# Reading a nanobody interface on the trigger factor FKBP domain

The target is the FKBP-type PPIase domain of trigger factor from Francisella tularensis subsp. novicida: DDKVTIDFVGKKDGEAFEGGTANDTDVIIGSGQMIPGFEDGIIGMKKGEQKTITVTFPQDYQNKDLAGAETTFDITVKKIQQAELP

The starting binder is a nanobody (VHH): QVQLVESGGGLVQAGGSLRLSCAVSGRTSSIKTLGWFRQAPGKEREFVATINSVGNTTLYADSVKGRFTISRDTAKNMVFLQMNSLKIEDTALYYCAVSRRFIFSPSDFRGSADYWGQGTQVTVSS

Modelled complex:
Amino acid sequence: DDKVTIDFVGKKDGEAFEGGTANDTDVIIGSGQMIPGFEDGIIGMKKGEQKTITVTFPQDYQNKDLAGAETTFDITVKKIQQAELP
Amino acid sequence: QVQLVESGGGLVQAGGSLRLSCAVSGRTSSIKTLGWFRQAPGKEREFVATINSVGNTTLYADSVKGRFTISRDTAKNMVFLQMNSLKIEDTALYYCAVSRRFIFSPSDFRGSADYWGQGTQVTVSS
């Protein structure tokens, strides 16, 4: 349940797609806030690390241009916060 | 657990402007995306605009790009829709909605919305 702050650029067929780019986005690991496979791809990354992950959108995704599409996300980890109560 | 209350609707002449507000209360800490939808009589509810929880990523329906602006006040848990250059076709019941999920495209939001407001009517006259 760690909280990871990331920047990312999502690409389909080598081109960034609208809605696939975000900065300073907080992701709570295990929350299901991102599409399936996205959170798994960032597990184990460290602050300052950059990684390209491959994520396939669900076949039943509502956007027809993305449903079932194999995409990549260029991810930069900006901050990692442990899920620990103060 | 989350409540949404829209306001700011009304009757306006074509070419005019309105600003809609949505007050979000309750358990708001898990909200990732907020947005506006609208529904005209006899039509399906359609996407208008979304904004992420931090306020730095927005998406708009093609029919409103350049005329509508979504924004938010995170300290007050408010989201706004500034509607300029209104057209008769913009007449609809406007709904605020929120999701726990990041929205990668406008159409995701309809299927991912966790809470909906009751709506505020916007009527554009000629």

Residues are numbered sequentially along each chain, not by an antibody scheme. All structures and binding changes here are computed, not measured.

The site combines strands and loops of the target. F8, M34, I35, F57 and F73 form a hydrophobic pocket. Around it lie the stretch from E18 to D26, a loop carrying Q33, and a loop carrying Y61, Q62 and N63. At the outset, the nanobody's CDR1 lies against target D26 and Q33, CDR2 follows the stretch around N23, and CDR3 spans the pocket and both loops.

Each mutant is built from, and compared with, the parent sequence, meaning the best design up to that point. Swaps always refer to binder positions.

## R100N and F104N

For binding to the target, R100N with F104N is predicted to be severely harmful. In the parent's CDR3, R100 makes a backbone hydrogen bond to target Q33, and F104 sits among the pocket residues F8, M34, I35, F38, F57 and F73. The mutant cannot be placed reliably on the target. A small polar amide is probably a poor match for that pocket, but the two swaps cannot be judged separately here.

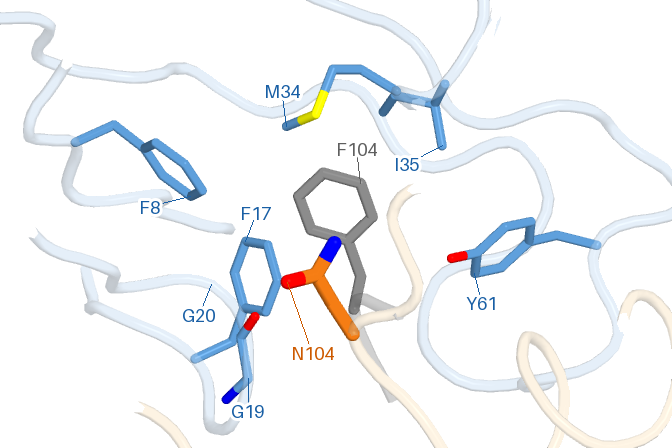
F104N laid onto the parent's pose near target F8, M34 and I35, with the old side chain gray, the new one orange and target residues blue. Here and below, any dashes link polar atoms that lie close in one sampled model; the discussion ignores those that don't recur across predictions.

## N56L

The computed verdict on N56L is detrimental. N56, in CDR2, hydrogen-bonds to the backbone of target N23. Leucine's side chain cannot make such a bond, which may explain the loss, although the mutant's position is too uncertain to inspect.

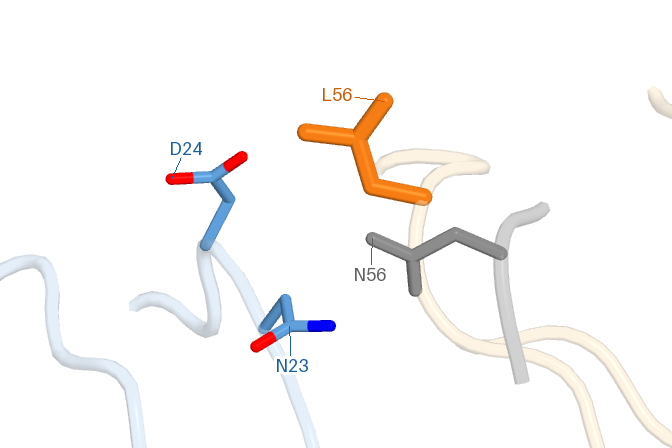
N56L beside target N23 and D24.

## V54G and S105Y

Together, V54G and S105Y are expected to make the binder less sticky toward the target. V54 in CDR2 only grazes target D24, while S105 in CDR3 rests on target N63 and hydrogen-bonds to it. Glycine may loosen its loop and tyrosine may crowd its neighbours, but with no dependable model of the complex, neither swap can be singled out.

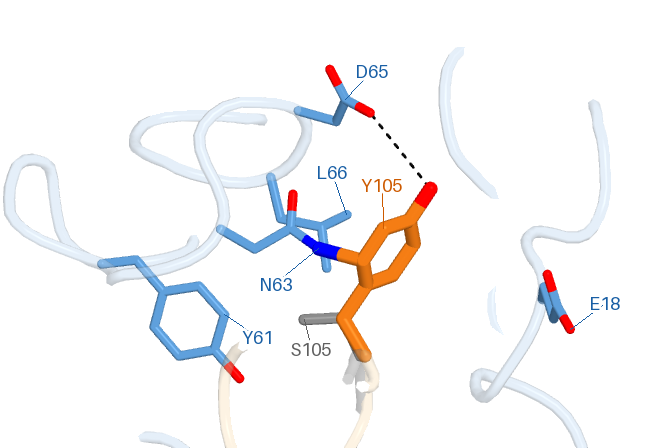
S105Y near target Y61, N63 and L66.

## F104M

Predicted engagement of the target by the F104M mutant wanes sharply. Methionine keeps this CDR3 position hydrophobic, yet no convincing bound arrangement emerges. The inference is that greasiness is not enough: the pocket, lined with the target's own phenylalanines, seems to favor a flat, rigid ring over a flexible chain.

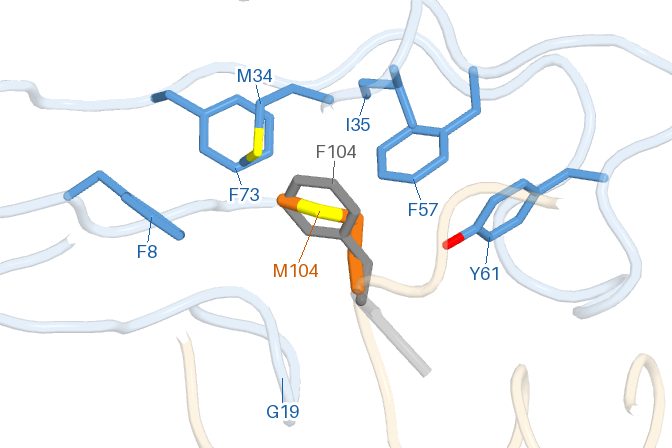
F104M among target F8, M34, I35, F57 and F73.

## R101G

With R101G, the modelled association seems to deteriorate badly, and the binder's placement becomes uncertain. R101 in CDR3 merely brushes target G32 through I35, so its contacts do not explain a loss this large. Glycine may give too much freedom to the backbone that presents binder F102 and F104.

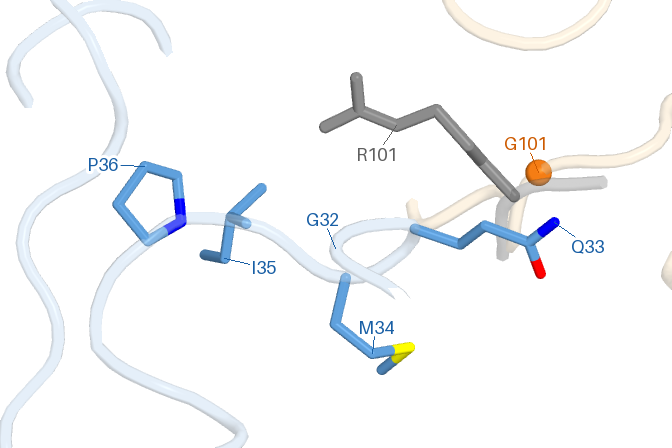
R101G beside target G32, Q33, M34 and I35.

## K32L and S107E

Should the binder carry K32L and S107E, its predicted affinity rises. In CDR1, K32 hydrogen-bonds to the backbone of target D26, whereas L32 lies against target Q33. In CDR3, S107 hardly reaches target Q62 and N63, whereas the longer E107 presses on both and hydrogen-bonds to N63. Binder S105 loses its own bond to N63.

Both new side chains plausibly fit the rim of the site more closely, but the credit belongs to the pair. This mutant becomes the parent sequence.

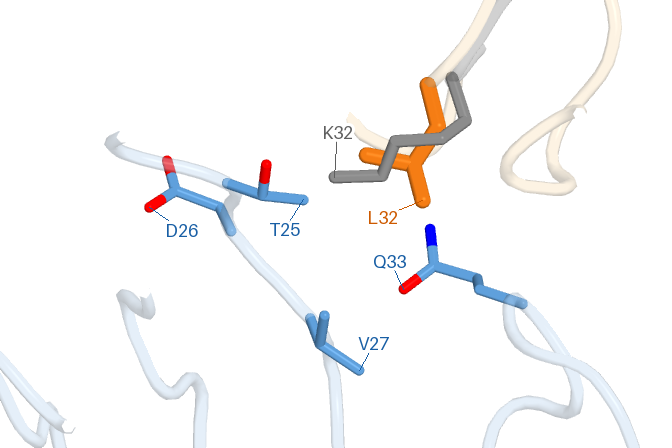
K32L near target T25, D26, V27 and Q33.

## F102L

For binding, F102L is predicted to be very harmful. F102 in CDR3 covers target F8, A22 and M34, and its backbone hydrogen-bonds to that of Q33. Leucine keeps the bond and the contacts with F8 and M34, but trades A22 for F38. Binder F104 likewise gains target F38 and loses M34. Much of the interface survives, so the large penalty may reflect a poorer fit without the broad aromatic face.

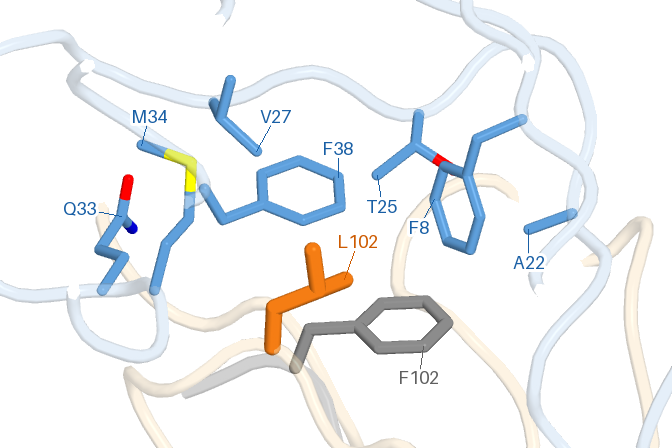
F102L among target F8, A22, Q33, M34 and F38.

## L32V

For L32V, the computed verdict is detrimental. Valine still touches target Q33, but binder S30 and R100 both lose their backbone hydrogen bonds to that residue. The shorter, beta-branched side chain may change how CDR1 and CDR3 settle around Q33. A swap can keep its own contact and still disturb others.

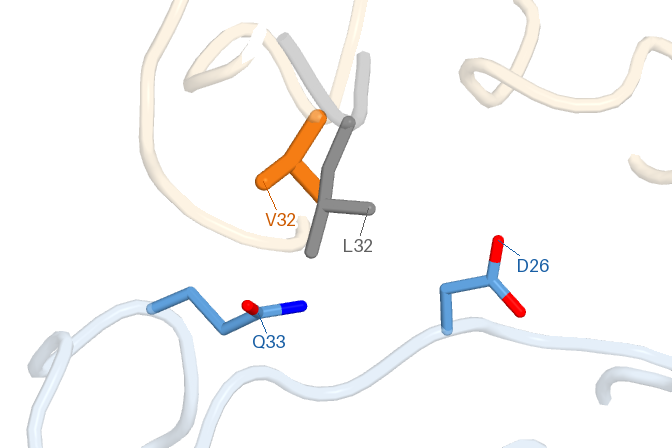
L32V beside target D26 and Q33.

## F104Y

F104Y is expected to leave the binder less sticky. Tyrosine retains target I35, F57 and F73 and adds a hydrogen bond to the I35 backbone, but gives up F8, F17 and M34. Elsewhere, binder N56 gains a hydrogen bond to target D24, and binder E107 no longer rests on Q62.

The ring probably makes this swap less costly than methionine, while accommodating the hydroxyl seems to sacrifice more packing than the new bonds repay.

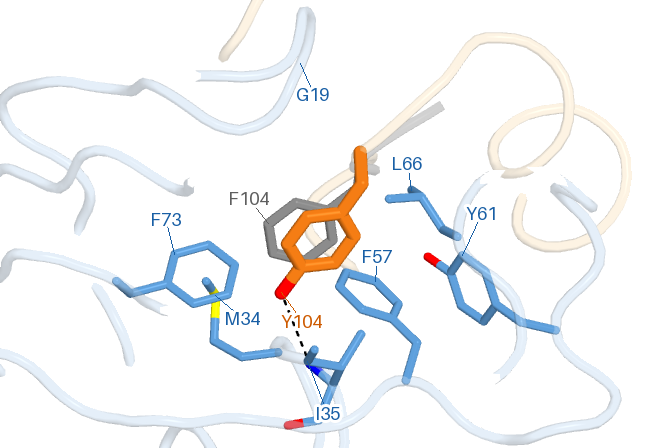
F104Y among target M34, I35, F57 and F73.

## D108Y

Modelled engagement by the D108Y mutant wanes. D108 in CDR3 lies against target Y61 and hydrogen-bonds to it. Tyrosine loses both interactions and only skims Q62, suggesting that a compact polar side chain suits this edge better than a bulky ring.

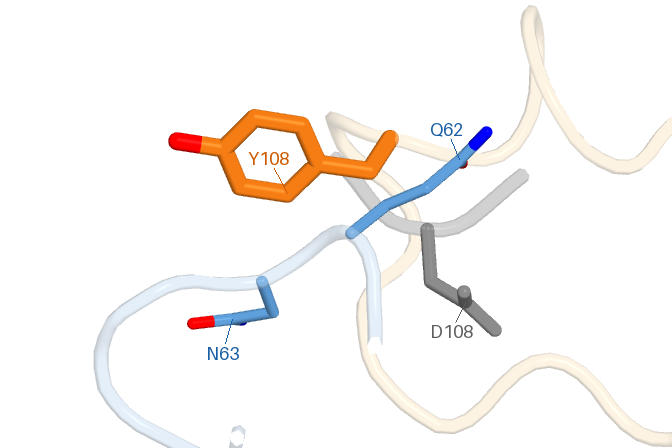
D108Y near target Q62 and N63, with the parent binder laid onto the mutant's pose.

## F104S

With F104S, the predicted association seems to deteriorate drastically, leaving no trustworthy model of the complex. Serine is small and polar, and presumably leaves empty the space that phenylalanine fills among target F8, F17, M34, I35, F57 and F73.

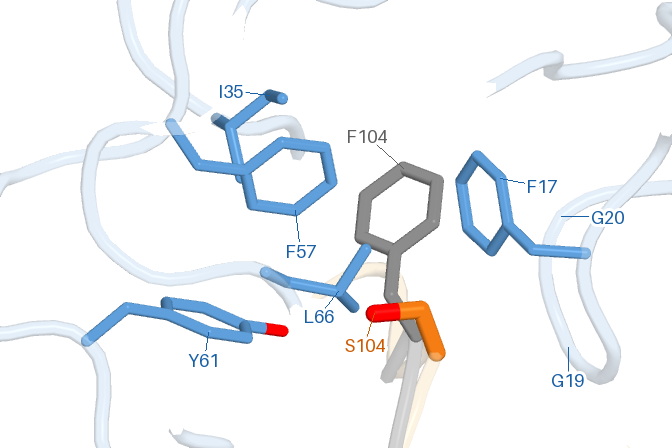
F104S laid onto the parent's pose near target F17, I35, F57 and Y61.

## S30L

Should the binder carry S30L, its predicted affinity holds about steady. Serine and leucine at this CDR1 position both make a backbone hydrogen bond to target Q33. A main-chain contact can be indifferent to the side chain, which likely explains the tolerance. The parent sequence keeps S30.

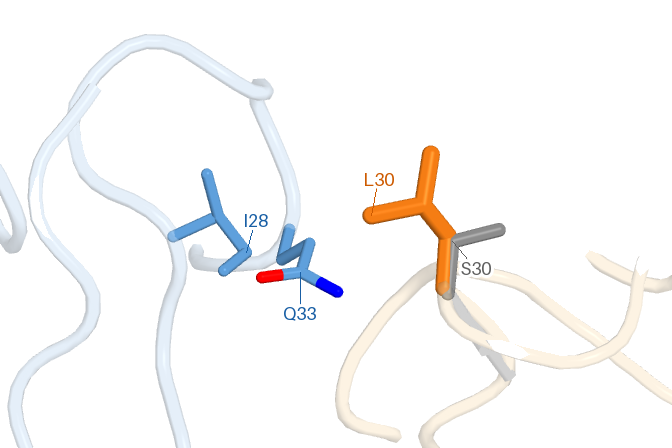
S30L near target I28 and Q33.

## R101S

For binding, R101S is predicted to be harmful. In the current parent, R101 leans on target Q33, while serine makes only glancing contact with G32 and Q33. Arginine's long side chain probably supplies useful packing. The loss is milder than with glycine in the earlier parent, consistent with serine preserving more of the loop's shape.

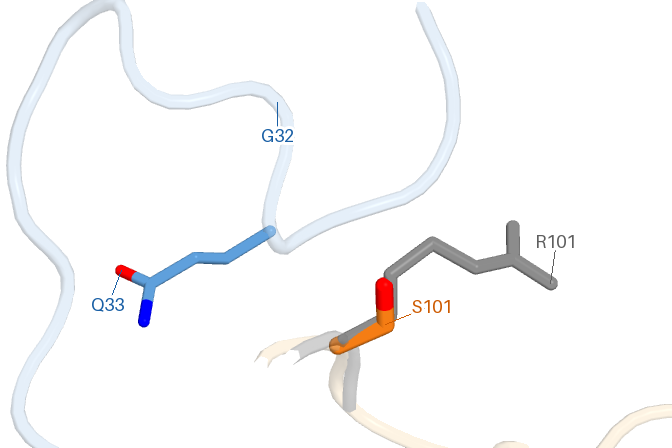
R101S beside target G32 and Q33.

## F102V

The computed verdict on F102V is strongly detrimental, and the mutant finds no well-defined position on the target. Valine is smaller still than leucine and is unlikely to span target F8, A22 and M34. Both aliphatic replacements point to a need for phenylalanine's size and flat shape.

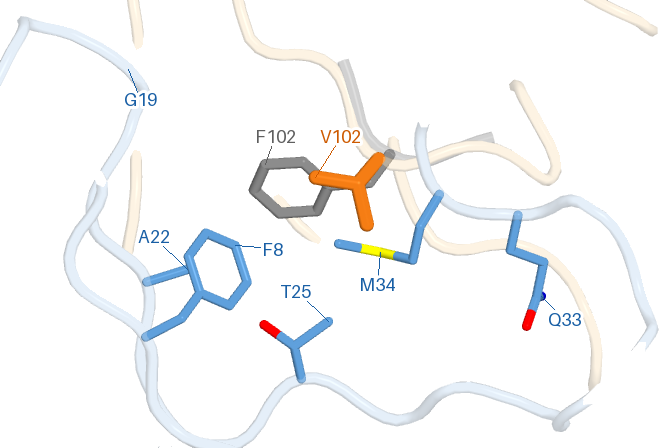
F102V near target F8, A22, Q33 and M34.

## I103V

I103V is expected to make the binder no more or less sticky. Although it lies between the two CDR3 phenylalanines, this residue barely reaches target G19 as either isoleucine or valine. Trimming one carbon while keeping the beta branch apparently changes little. I103 stays.

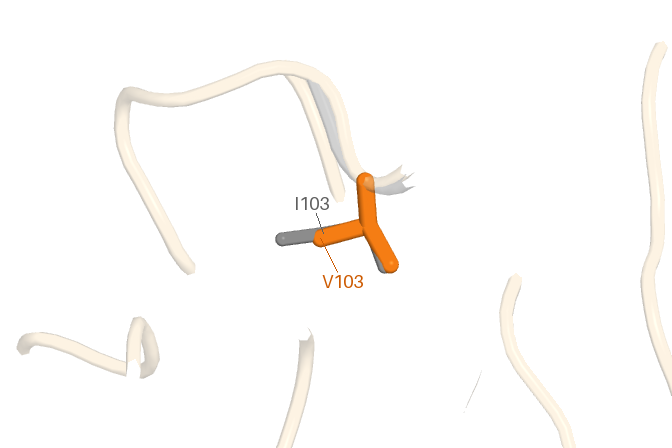
I103V, with no target residue close enough to be drawn.

## N56S

Predicted engagement by the N56S mutant intensifies. Serine keeps the hydrogen bond to the backbone of target N23 and also nestles against that residue. Binder T57 gains a hydrogen bond to the target T21 backbone, while binder D108 loses its bond to Y61.

A smaller polar side chain may let CDR2 lie closer to the target strand, a reading that also fits the loss with leucine. N56S joins the parent sequence.

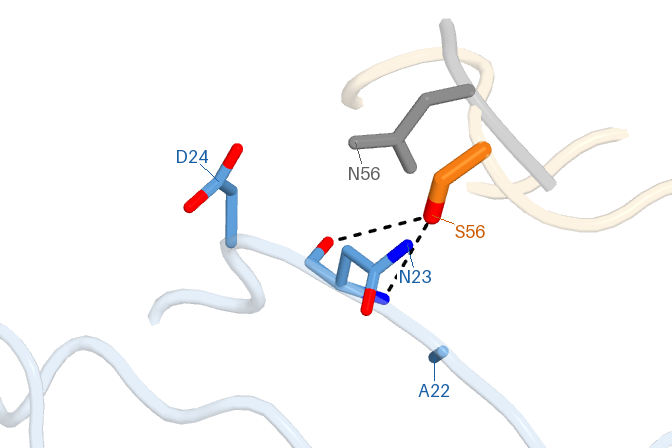
N56S beside target A22, N23 and D24.

## T57S

With T57S, the modelled association seems to hold. Serine preserves this CDR2 position's hydrogen bond to the target T21 backbone and adds contact with A22, to no clear benefit. Threonine's methyl group appears dispensable, but the parent sequence retains T57.

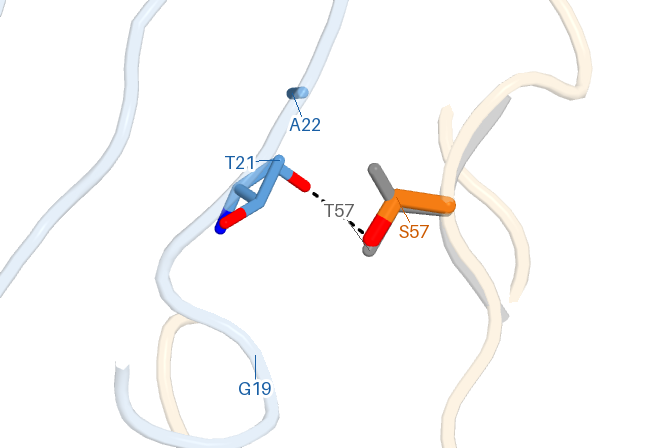
T57S near target G19, T21 and A22.

## T57S and I103G

Should the binder carry T57S and I103G, its predicted affinity falls steeply, and its placement is no longer reliable. T57S alone is neutral in this same parent, so I103G is the likely cause. The faint contact of I103 with target G19 does not account for the loss. Since valine is tolerated, a branched side chain here may serve to brace the CDR3 turn.

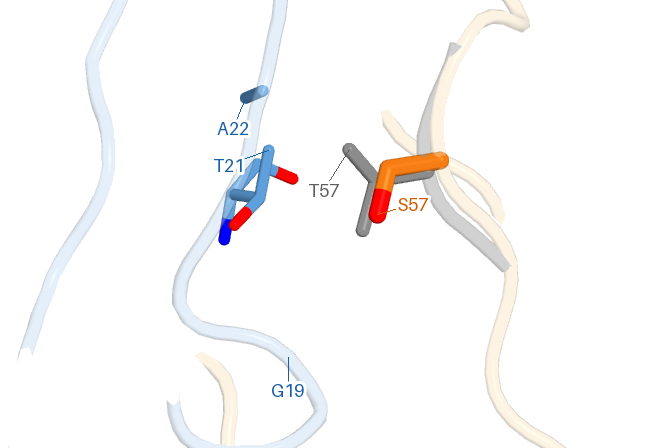
T57S laid onto the parent's pose near target G19, T21 and A22.

## V54S

For binding, V54S is predicted to be beneficial. In this parent, V54 rests against target D24. Serine keeps that contact and adds a hydrogen bond to the backbone of N23, while binder L32 gains contact with target T25. A hydroxyl plausibly suits this polar strand better than valine's methyl groups. V54S is carried forward.

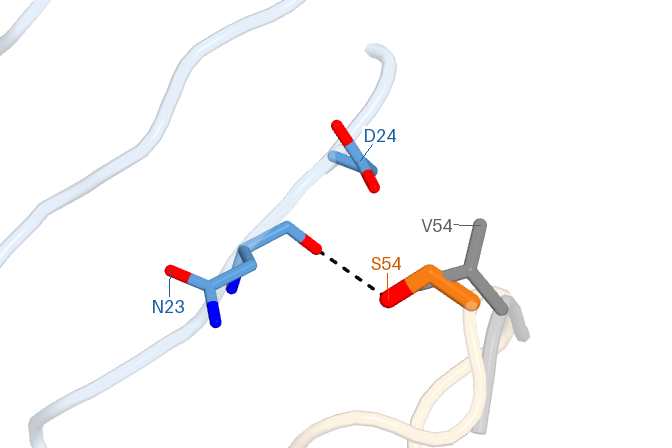
V54S beside target N23 and D24.

## The resulting design

The best design overall carries K32L, V54S, N56S and S107E. It is predicted to bind far better than the starting nanobody, and its interface is modelled with confidence.

Its sequence is: QVQLVESGGGLVQAGGSLRLSCAVSGRTSSILTLGWFRQAPGKEREFVATINSSGSTTLYADSVKGRFTISRDTAKNMVFLQMNSLKIEDTALYYCAVSRRFIFSPEDFRGSADYWGQGTQVTVSS

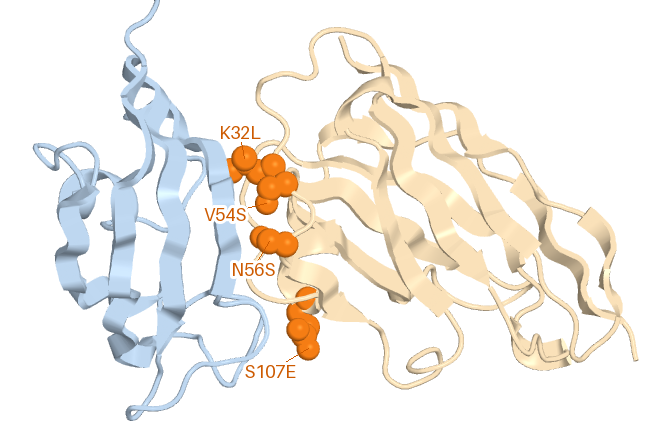
The whole final complex, with the target pale blue, the binder pale orange and the side chains that differ from the start as orange spheres.

## What this target wants from a binder

The predictions favor an aromatic core supplied by CDR3. Binder F102 covers target F8, A22 and M34, and binder F104 fills the pocket formed by F8, F17, M34, I35, F57 and F73. Phenylalanine outperforms every replacement tried at either position, including tyrosine at 104. Beside them, the predictions favor arginine at 101 and isoleucine or valine at 103, probably in part to support the loop.

Along target T21 to D24, small hydroxyl-bearing residues are favored: serine at binder 54 and 56, and threonine or serine at 57, all hydrogen-bonding to the target backbone. Target Q33 gathers backbone hydrogen bonds from binder 30, 100 and 102, with leucine preferred to valine alongside it at 32. At the target's Y61 to N63 loop, the best design uses polar S105, E107 and D108, although E107 is tested only together with L32.

The predictions argue against shrinking either phenylalanine, adding polarity to the pocket, placing glycine at binder 101 or 103, or putting bulky hydrophobic residues at 56 or 108. They favor keeping the aromatic core intact and refining the fit around its rim.